A proline set within a helix marked the site on the target, a starvation-inducible DNA-binding protein from Brevibacteriaceae. Around it lay leucines, alanines and several glutamates. All structures and effects on binding described here were predicted by computation, and none was measured.

Target sequence: MTSATLAAQKETVATVAQLMNPMVAELSALSLVGKQAHWHVRGAAFLPVHEYLDTLVDDVREWADTVAERVIALGAPTDGRPAIASTAAASSYPEGYQTVEKTLDLIIDALDKIIALGREAQPALGEADPMSEDVMIEILRGLDKHRWFFDAQRG

Starting binder: MKRKIYIVFEDDKGNLTFAASLVFPESVEKSVLKFIKNYYKRVAKAEGASVLVLDENGKELLKIQ

Here is the predicted structure of the unmutated complex.
Amino acid sequence: MTSATLAAQKETVATVAQLMNPMVAELSALSLVGKQAHWHVRGAAFLPVHEYLDTLVDDVREWADTVAERVIALGAPTDGRPAIASTAAASSYPEGYQTVEKTLDLIIDALDKIIALGREAQPALGEADPMSEDVMIEILRGLDKHRWFFDAQRG
Amino acid sequence: MKRKIYIVFEDDKGNLTFAASLVFPESVEKSVLKFIKNYYKRVAKAEGASVLVLDENGKELLKIQ
């Protein structure tokens, strides 16, 4: 392997990490927000929303790990510390009880922001490392399905 | 043709901190810049900083406040 080829590989890995690592923070924050919503949702149709939020939490925790481990496997570090997650889009979720309607609006808003971030990263991931793009696409499709399920609860 | 950019945080005293570098084809530059605005602006704001996007020669391409 030439010095130029090794340098190109290092730059590619750094790019992949920079595009993937924000998703670790965003998904981790959403897992915390999902539990906050799960505990505080009230109103008619409470139970389906309360229960489905745990499905969301389980998935986003698994996806955060998947993204993090892809970055580690490529030889770059990631950052899962709570301080980084506090800057995530979902971290503005309000304290206290929320109605079912408000809960759905807030969760969908968080999903939309995370989906947008991933979609914006995706083209560059595809150019740098198709296997990392594949991870992102799988997660984006899963987030789209969760968005559909929450949106369907709004009627 | 590939582009290389640097993402740098600048505080109110003008101190610069390196945040990231990215390499990508010009064909995806628009999506990369949008990604930077959606993510690194938020991270820099939490640290009380602006975001500078520099080309590989150090020329400022974009400043996000």

The starting binder used its second strand and first helix. From the strand, Leu22 lay against target Thr15, Gln18 and Leu19. From the helix, Phe35 touched target Leu19, Pro22, Leu117, Glu120 and Ala121. Each step was made on the running best and compared with it.

The first step, P25I with K34R, was predicted to be harmless but brought no gain. Isoleucine at the end of the binder's strand rested on target Glu127 as proline had, and arginine in the helix lay against target Glu120 as lysine had. The starting design was kept.

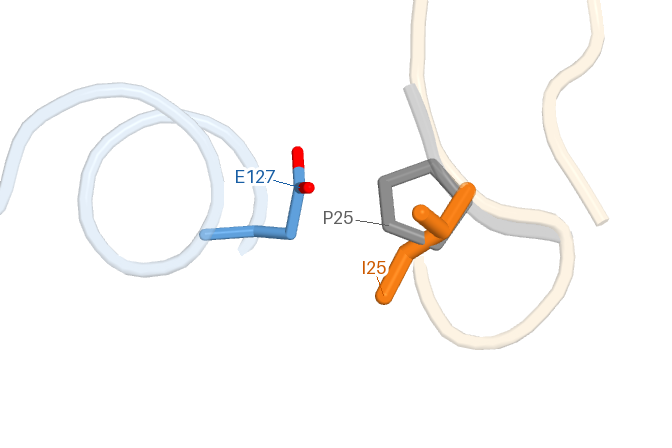
P25I beside target Glu127, with the old side chain in gray, the new one in orange and target residues in blue. Throughout, dashed lines are the polar contacts of just the one model drawn; only those that persist from model to model count as bonds in the text.

P25A with V28S was disfavored by the calculation. Both new binder residues hydrogen-bonded to target Glu127, Ala25 through the backbone. However, Ser28 in the loop kept only target Ala124, whereas valine had also covered Pro123. Exposed hydrogen bonds compete with water and may not have repaid the lost nonpolar contact.

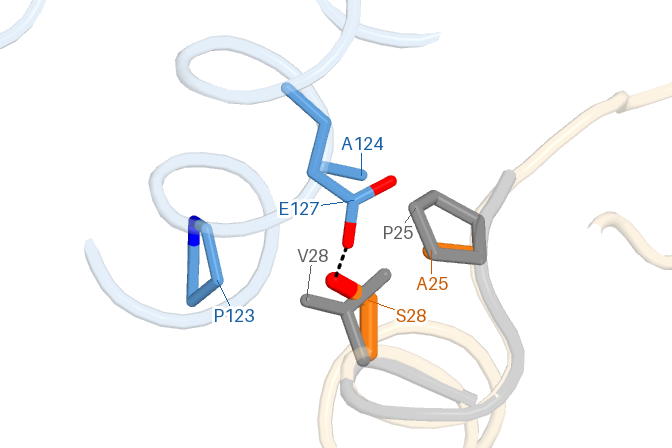
V28S and P25A with target Pro123, Ala124 and Glu127.

V23P with F24L was predicted to be very harmful, and the binder could no longer be placed reliably. Its Val23 had touched target Glu11 and made a backbone hydrogen bond to Thr15, while its Phe24 had no consistent target contact. Proline lacks an amide hydrogen and fits strands poorly, so it may have disrupted this pairing, although the smaller residue at 24 could also have disturbed the fold.

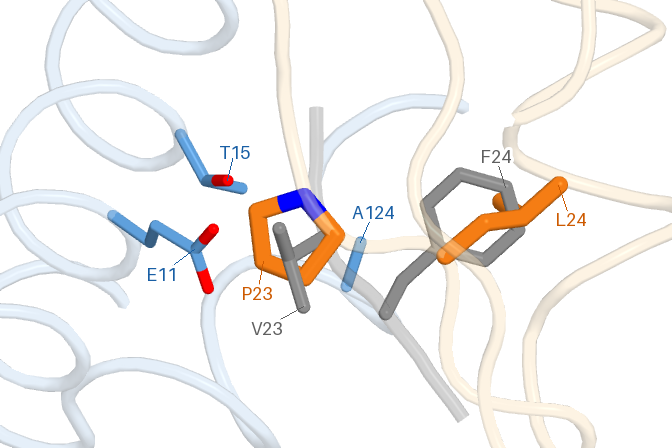
V23P and F24L, overlaid on the earlier pose, with target Glu11, Thr15 and Ala124.

The calculation strongly favored A20G with N38L. In the binder's helix, Leu38 gave up asparagine's hydrogen bond to target Glu120 but stayed against that residue and Leu117 and added Ala116. On the strand, Gly20 only grazed target Gln18, where alanine had packed, and binder Ala46 gained contact with target Thr87. Covering the nonpolar Ala116–Leu117 patch was a plausible benefit, but the mutations were not separated. This design became the running best.

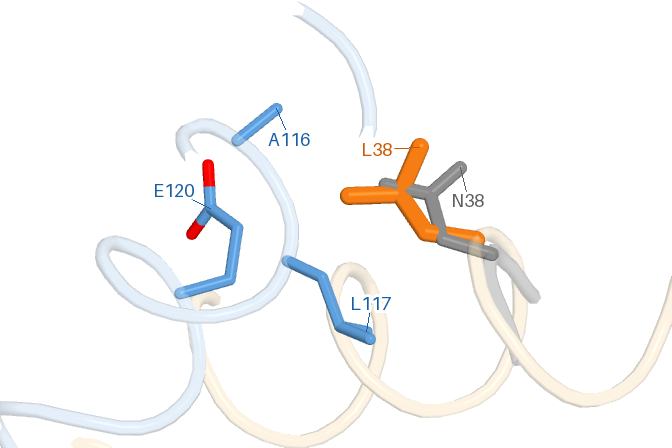
N38L with target Ala116, Leu117 and Glu120.

Combining P25A with the reversion L38N was strongly disfavored. Binder Ala25 again formed a backbone hydrogen bond to target Glu127, and Asn38 recovered its bond to Glu120 but lost the packing on Ala116 and Leu117. Hydrogen bonds again seemed a poor substitute for nonpolar contact.

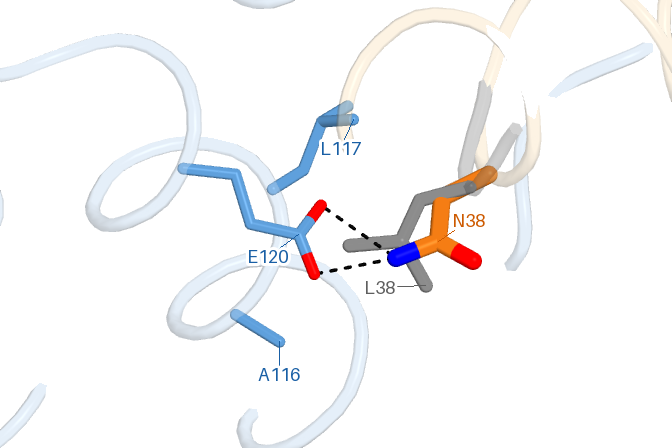
L38N with target Ala116, Leu117 and Glu120.

L22S with Y40Q was predicted to be severely harmful and left the binding mode uncertain. Serine was probably too small and polar to replace leucine across target Thr15, Gln18 and Leu19. The other mutation removed the binder tyrosine that had hydrogen-bonded to Gln18, so both altered that residue's surroundings.

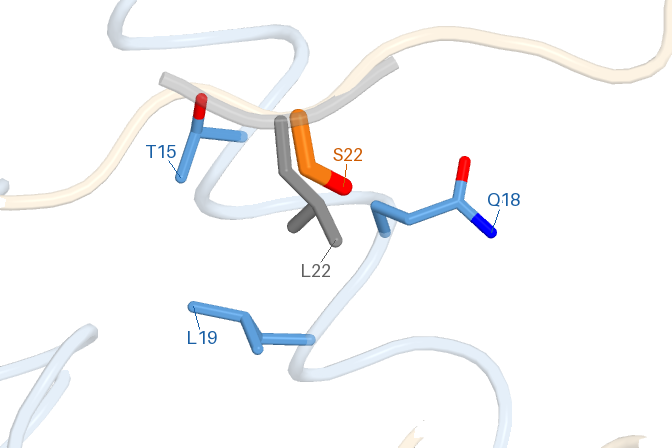
L22S, overlaid on the earlier pose, with target Thr15, Gln18 and Leu19.

L22K with R42Q was also heavily disfavored, with no dependable placement. Lysine would have brought a charge next to target Leu19. Binder Arg42 had formed a salt bridge with target Glu26, hydrogen-bonded to the Thr87 backbone and touched Ala88 and Ala89, and neutral glutamine could not reproduce the salt bridge. Either mutation could have contributed.

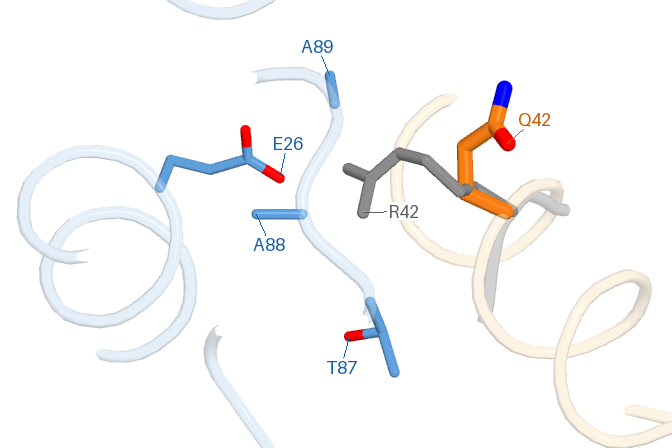
R42Q, overlaid on the earlier pose, with target Glu26, Thr87, Ala88 and Ala89.

For L38F with Y39L, the prediction was very harmful, and no reliable complex emerged. Binder Leu38 and Tyr39 had shared target Leu117, with the tyrosine also resting on Pro22. Both replacements were hydrophobic, which suggested that shape mattered as well as nonpolar character.

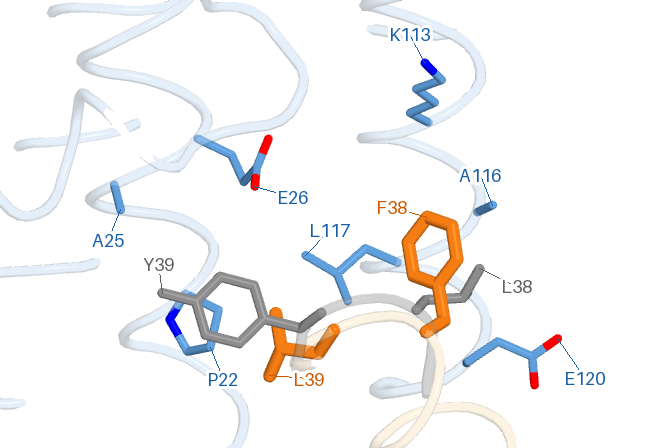
Y39L and L38F, overlaid on the earlier pose, near target Pro22, Ala116, Leu117 and Glu120.

L22Y with R42P was predicted to be harmful. Tyrosine kept all three of leucine's target partners, but proline, a helix breaker, retained only target Ala89 from arginine's contacts. Binder Tyr40 also lost its hydrogen bond to target Gln18, and Leu38 its contact with Glu120, hinting at a disturbance along the helix.

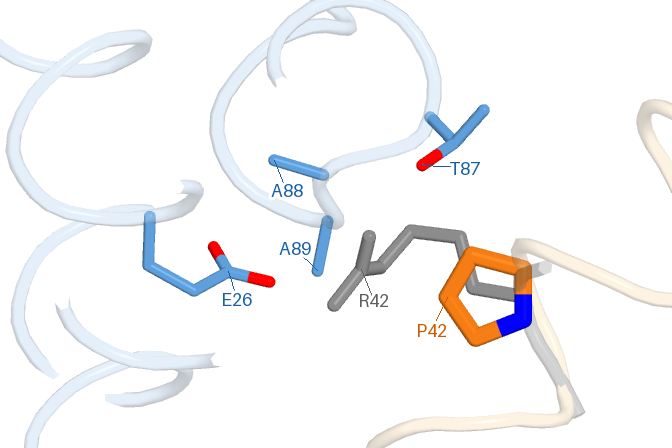
R42P with target Glu26, Thr87, Ala88 and Ala89.

K4M with R42Y came out as harmless in the prediction, and the running best was unchanged. Methionine on the binder's first strand replaced a salt bridge to target Glu11 with packing. Tyrosine touched target Ala89 without arginine's polar bonds, while binder Phe35 gained contact with target Gln18. Neither salt bridge therefore seemed essential, perhaps because large side chains compensated through packing.

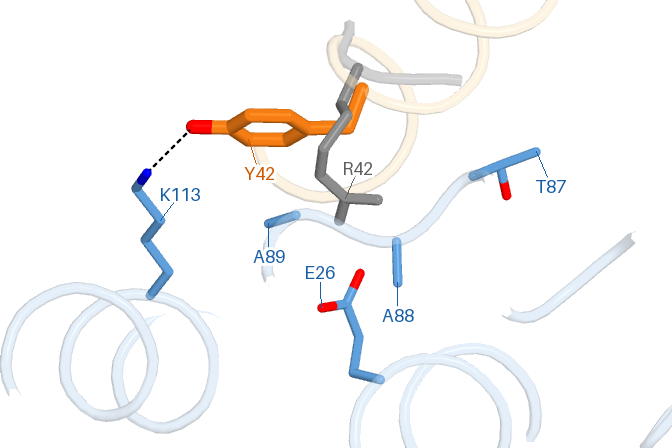
R42Y with target Glu26, Thr87, Ala88, Ala89 and Lys113.

The calculation disfavored V23A with L38K. Binder Ala23 preserved valine's contacts, including the backbone bond, and Lys38 kept leucine's partners while adding a salt bridge to target Glu120. The one contact lost was between binder Leu22 and target Thr15. A smaller residue at 23 may have loosened the strand, or a charge may have suited the nonpolar patch poorly.

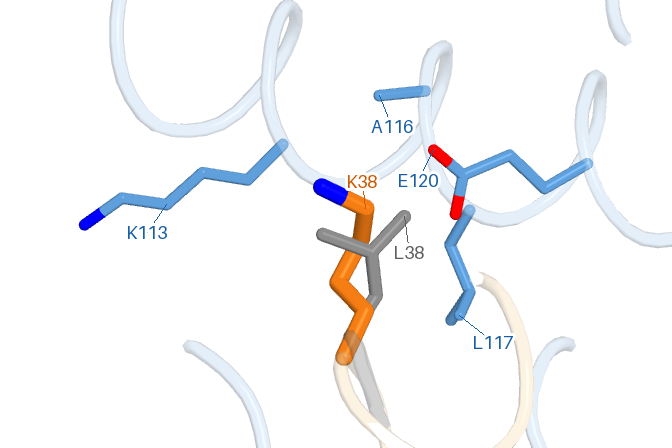
L38K with target Lys113, Ala116, Leu117 and Glu120.

V28S with L38V was predicted to be highly harmful. Of valine's target partners Pro123, Ala124 and Glu127, Ser28 kept only Ala124, and the shorter Val38 reached only Leu117. Binder Ser31 also left target Pro123. A new salt bridge from binder Lys34 to target Glu120 apparently could not offset these losses.

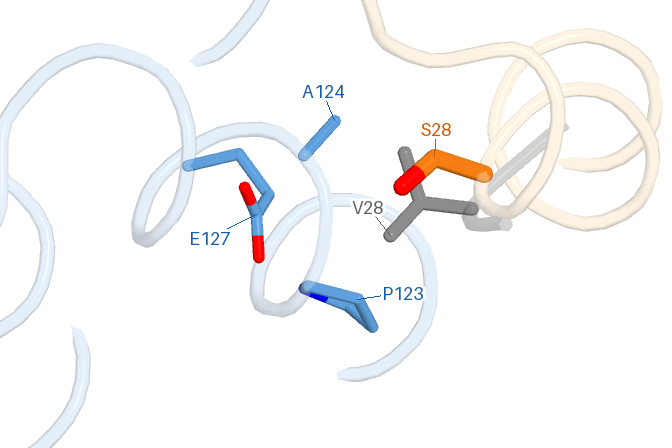
V28S with target Pro123, Ala124 and Glu127.

G20N with R42S was strongly disfavored. Binder Asn20 packed against target Gln18, while Tyr40 lost its hydrogen bond to that residue, possibly through crowding. Ser42 hydrogen-bonded to the target backbone at Thr87 and Ala89 but lost Glu26 and Ala88, and it lacked the bulk that tyrosine had offered.

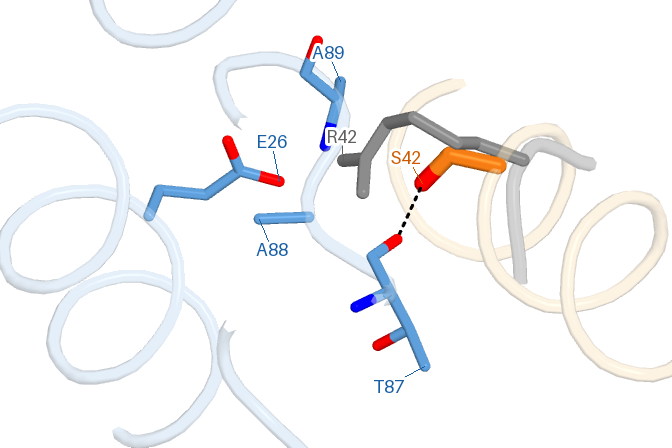
R42S with target Glu26, Thr87, Ala88 and Ala89.

F35W with Y39L was predicted to do great harm, leaving the binder's position unresolved. Tryptophan may have been too large for phenylalanine's place among target Leu19, Pro22, Leu117, Glu120 and Ala121. However, Y39L again removed the ring that had rested on Pro22, and it could have accounted for the result alone.

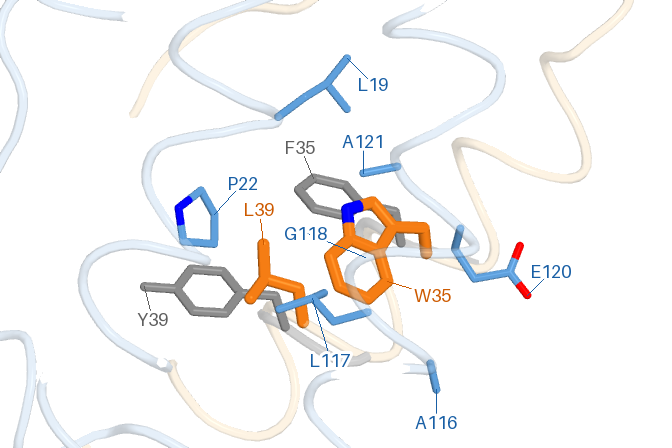
F35W and Y39L, overlaid on the earlier pose, near target Leu19, Pro22, Leu117 and Ala121.

A19E with K34R was favored by the calculation and became the running best. Binder Arg34 kept lysine's packing on target Glu120 and added a salt bridge. Glu19, like alanine, only brushed target Gln18, and binder Ser31 lost contact with target Pro123. The salt bridge was a possible explanation, but K34R had brought neither bridge nor gain alongside P25I, so A19E or the altered background may have mattered.

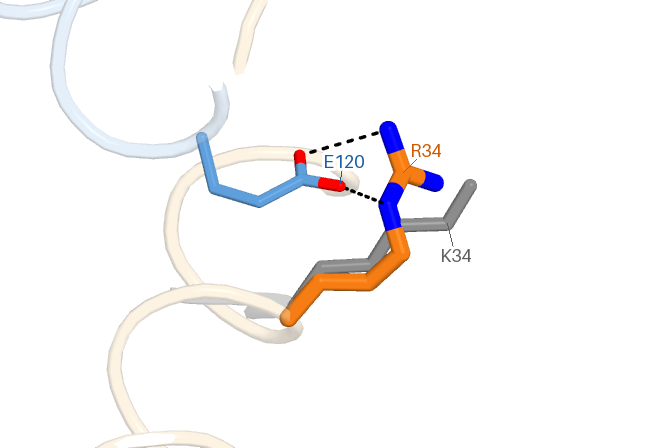
K34R beside target Glu120.

N15K with L38N was predicted to be harmful. Binder position 15 made no lasting target contact before or after. Asn38 once more exchanged packing on target Ala116 and Leu117 for a hydrogen bond to Glu120, and binder Leu22 lost target Thr15. The result supported a preference for leucine at 38.

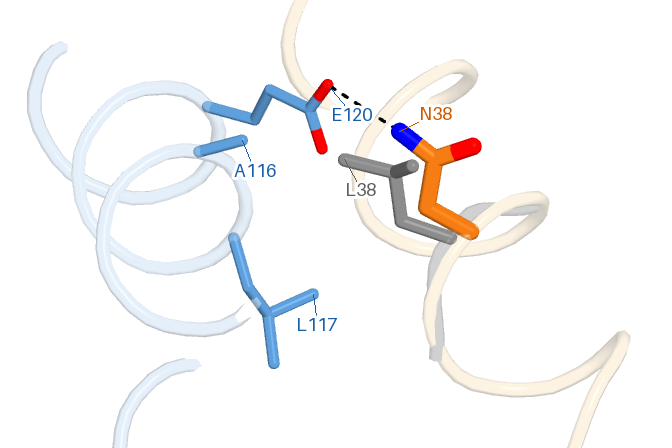
L38N with target Ala116, Leu117 and Glu120.

The calculation strongly disfavored L22M with R34F, and no trustworthy pose was found. Phenylalanine could not maintain the salt bridge to target Glu120, and flexible methionine may have fitted target Thr15, Gln18 and Leu19 less well than branched leucine. Their separate effects remained unknown.

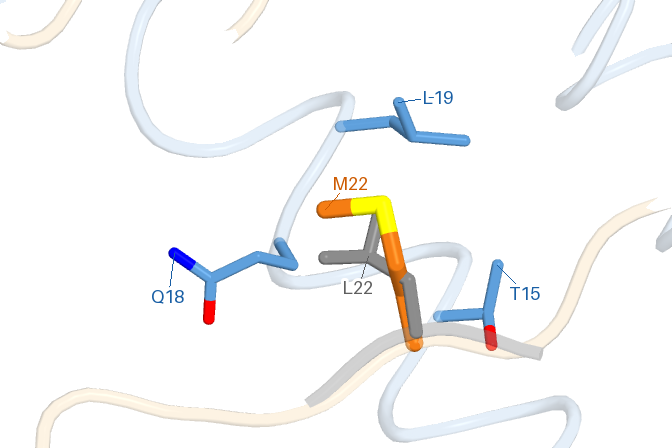
L22M, overlaid on the earlier pose, with target Thr15, Gln18 and Leu19.

The best design overall carried A19E, A20G, K34R and N38L. The calculation favored it by a wide margin over the start and predicted its interface with confidence.

Final binder: MKRKIYIVFEDDKGNLTFEGSLVFPESVEKSVLRFIKLYYKRVAKAEGASVLVLDENGKELLKIQ

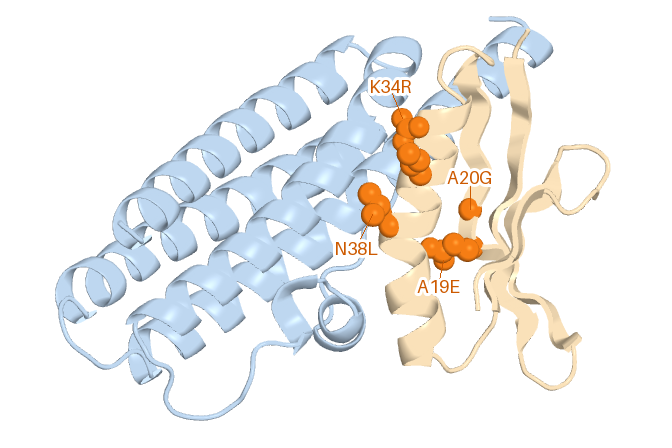
The final complex, with the target in pale blue, the binder in pale orange and side chains that differ from the start as orange spheres.

Although mutations always came in pairs, the predictions favored a consistent pattern of well-fitted nonpolar side chains. On the binder's helix, these were Phe35 between target Leu19 and Leu117, Leu38 over Ala116 and Leu117, and the Tyr39 ring on Pro22. Outside the helix, they were Leu22 against target Thr15, Gln18 and Leu19, and Val28 against Pro123 and Ala124.

Around this core, the favored design had a backbone hydrogen bond from binder Val23 to target Thr15, Tyr40 bonded to target Gln18 with a small residue at binder position 20, and Arg34 facing target Glu120. Binder position 42 suited a large side chain, arginine or tyrosine, while positions 4 and 25 tolerated methionine and isoleucine, respectively. The predictions argued against proline at binder positions 23 and 42, against reshaping the core side chains, and against trading nonpolar contact for extra hydrogen bonds or salt bridges to the target's glutamates.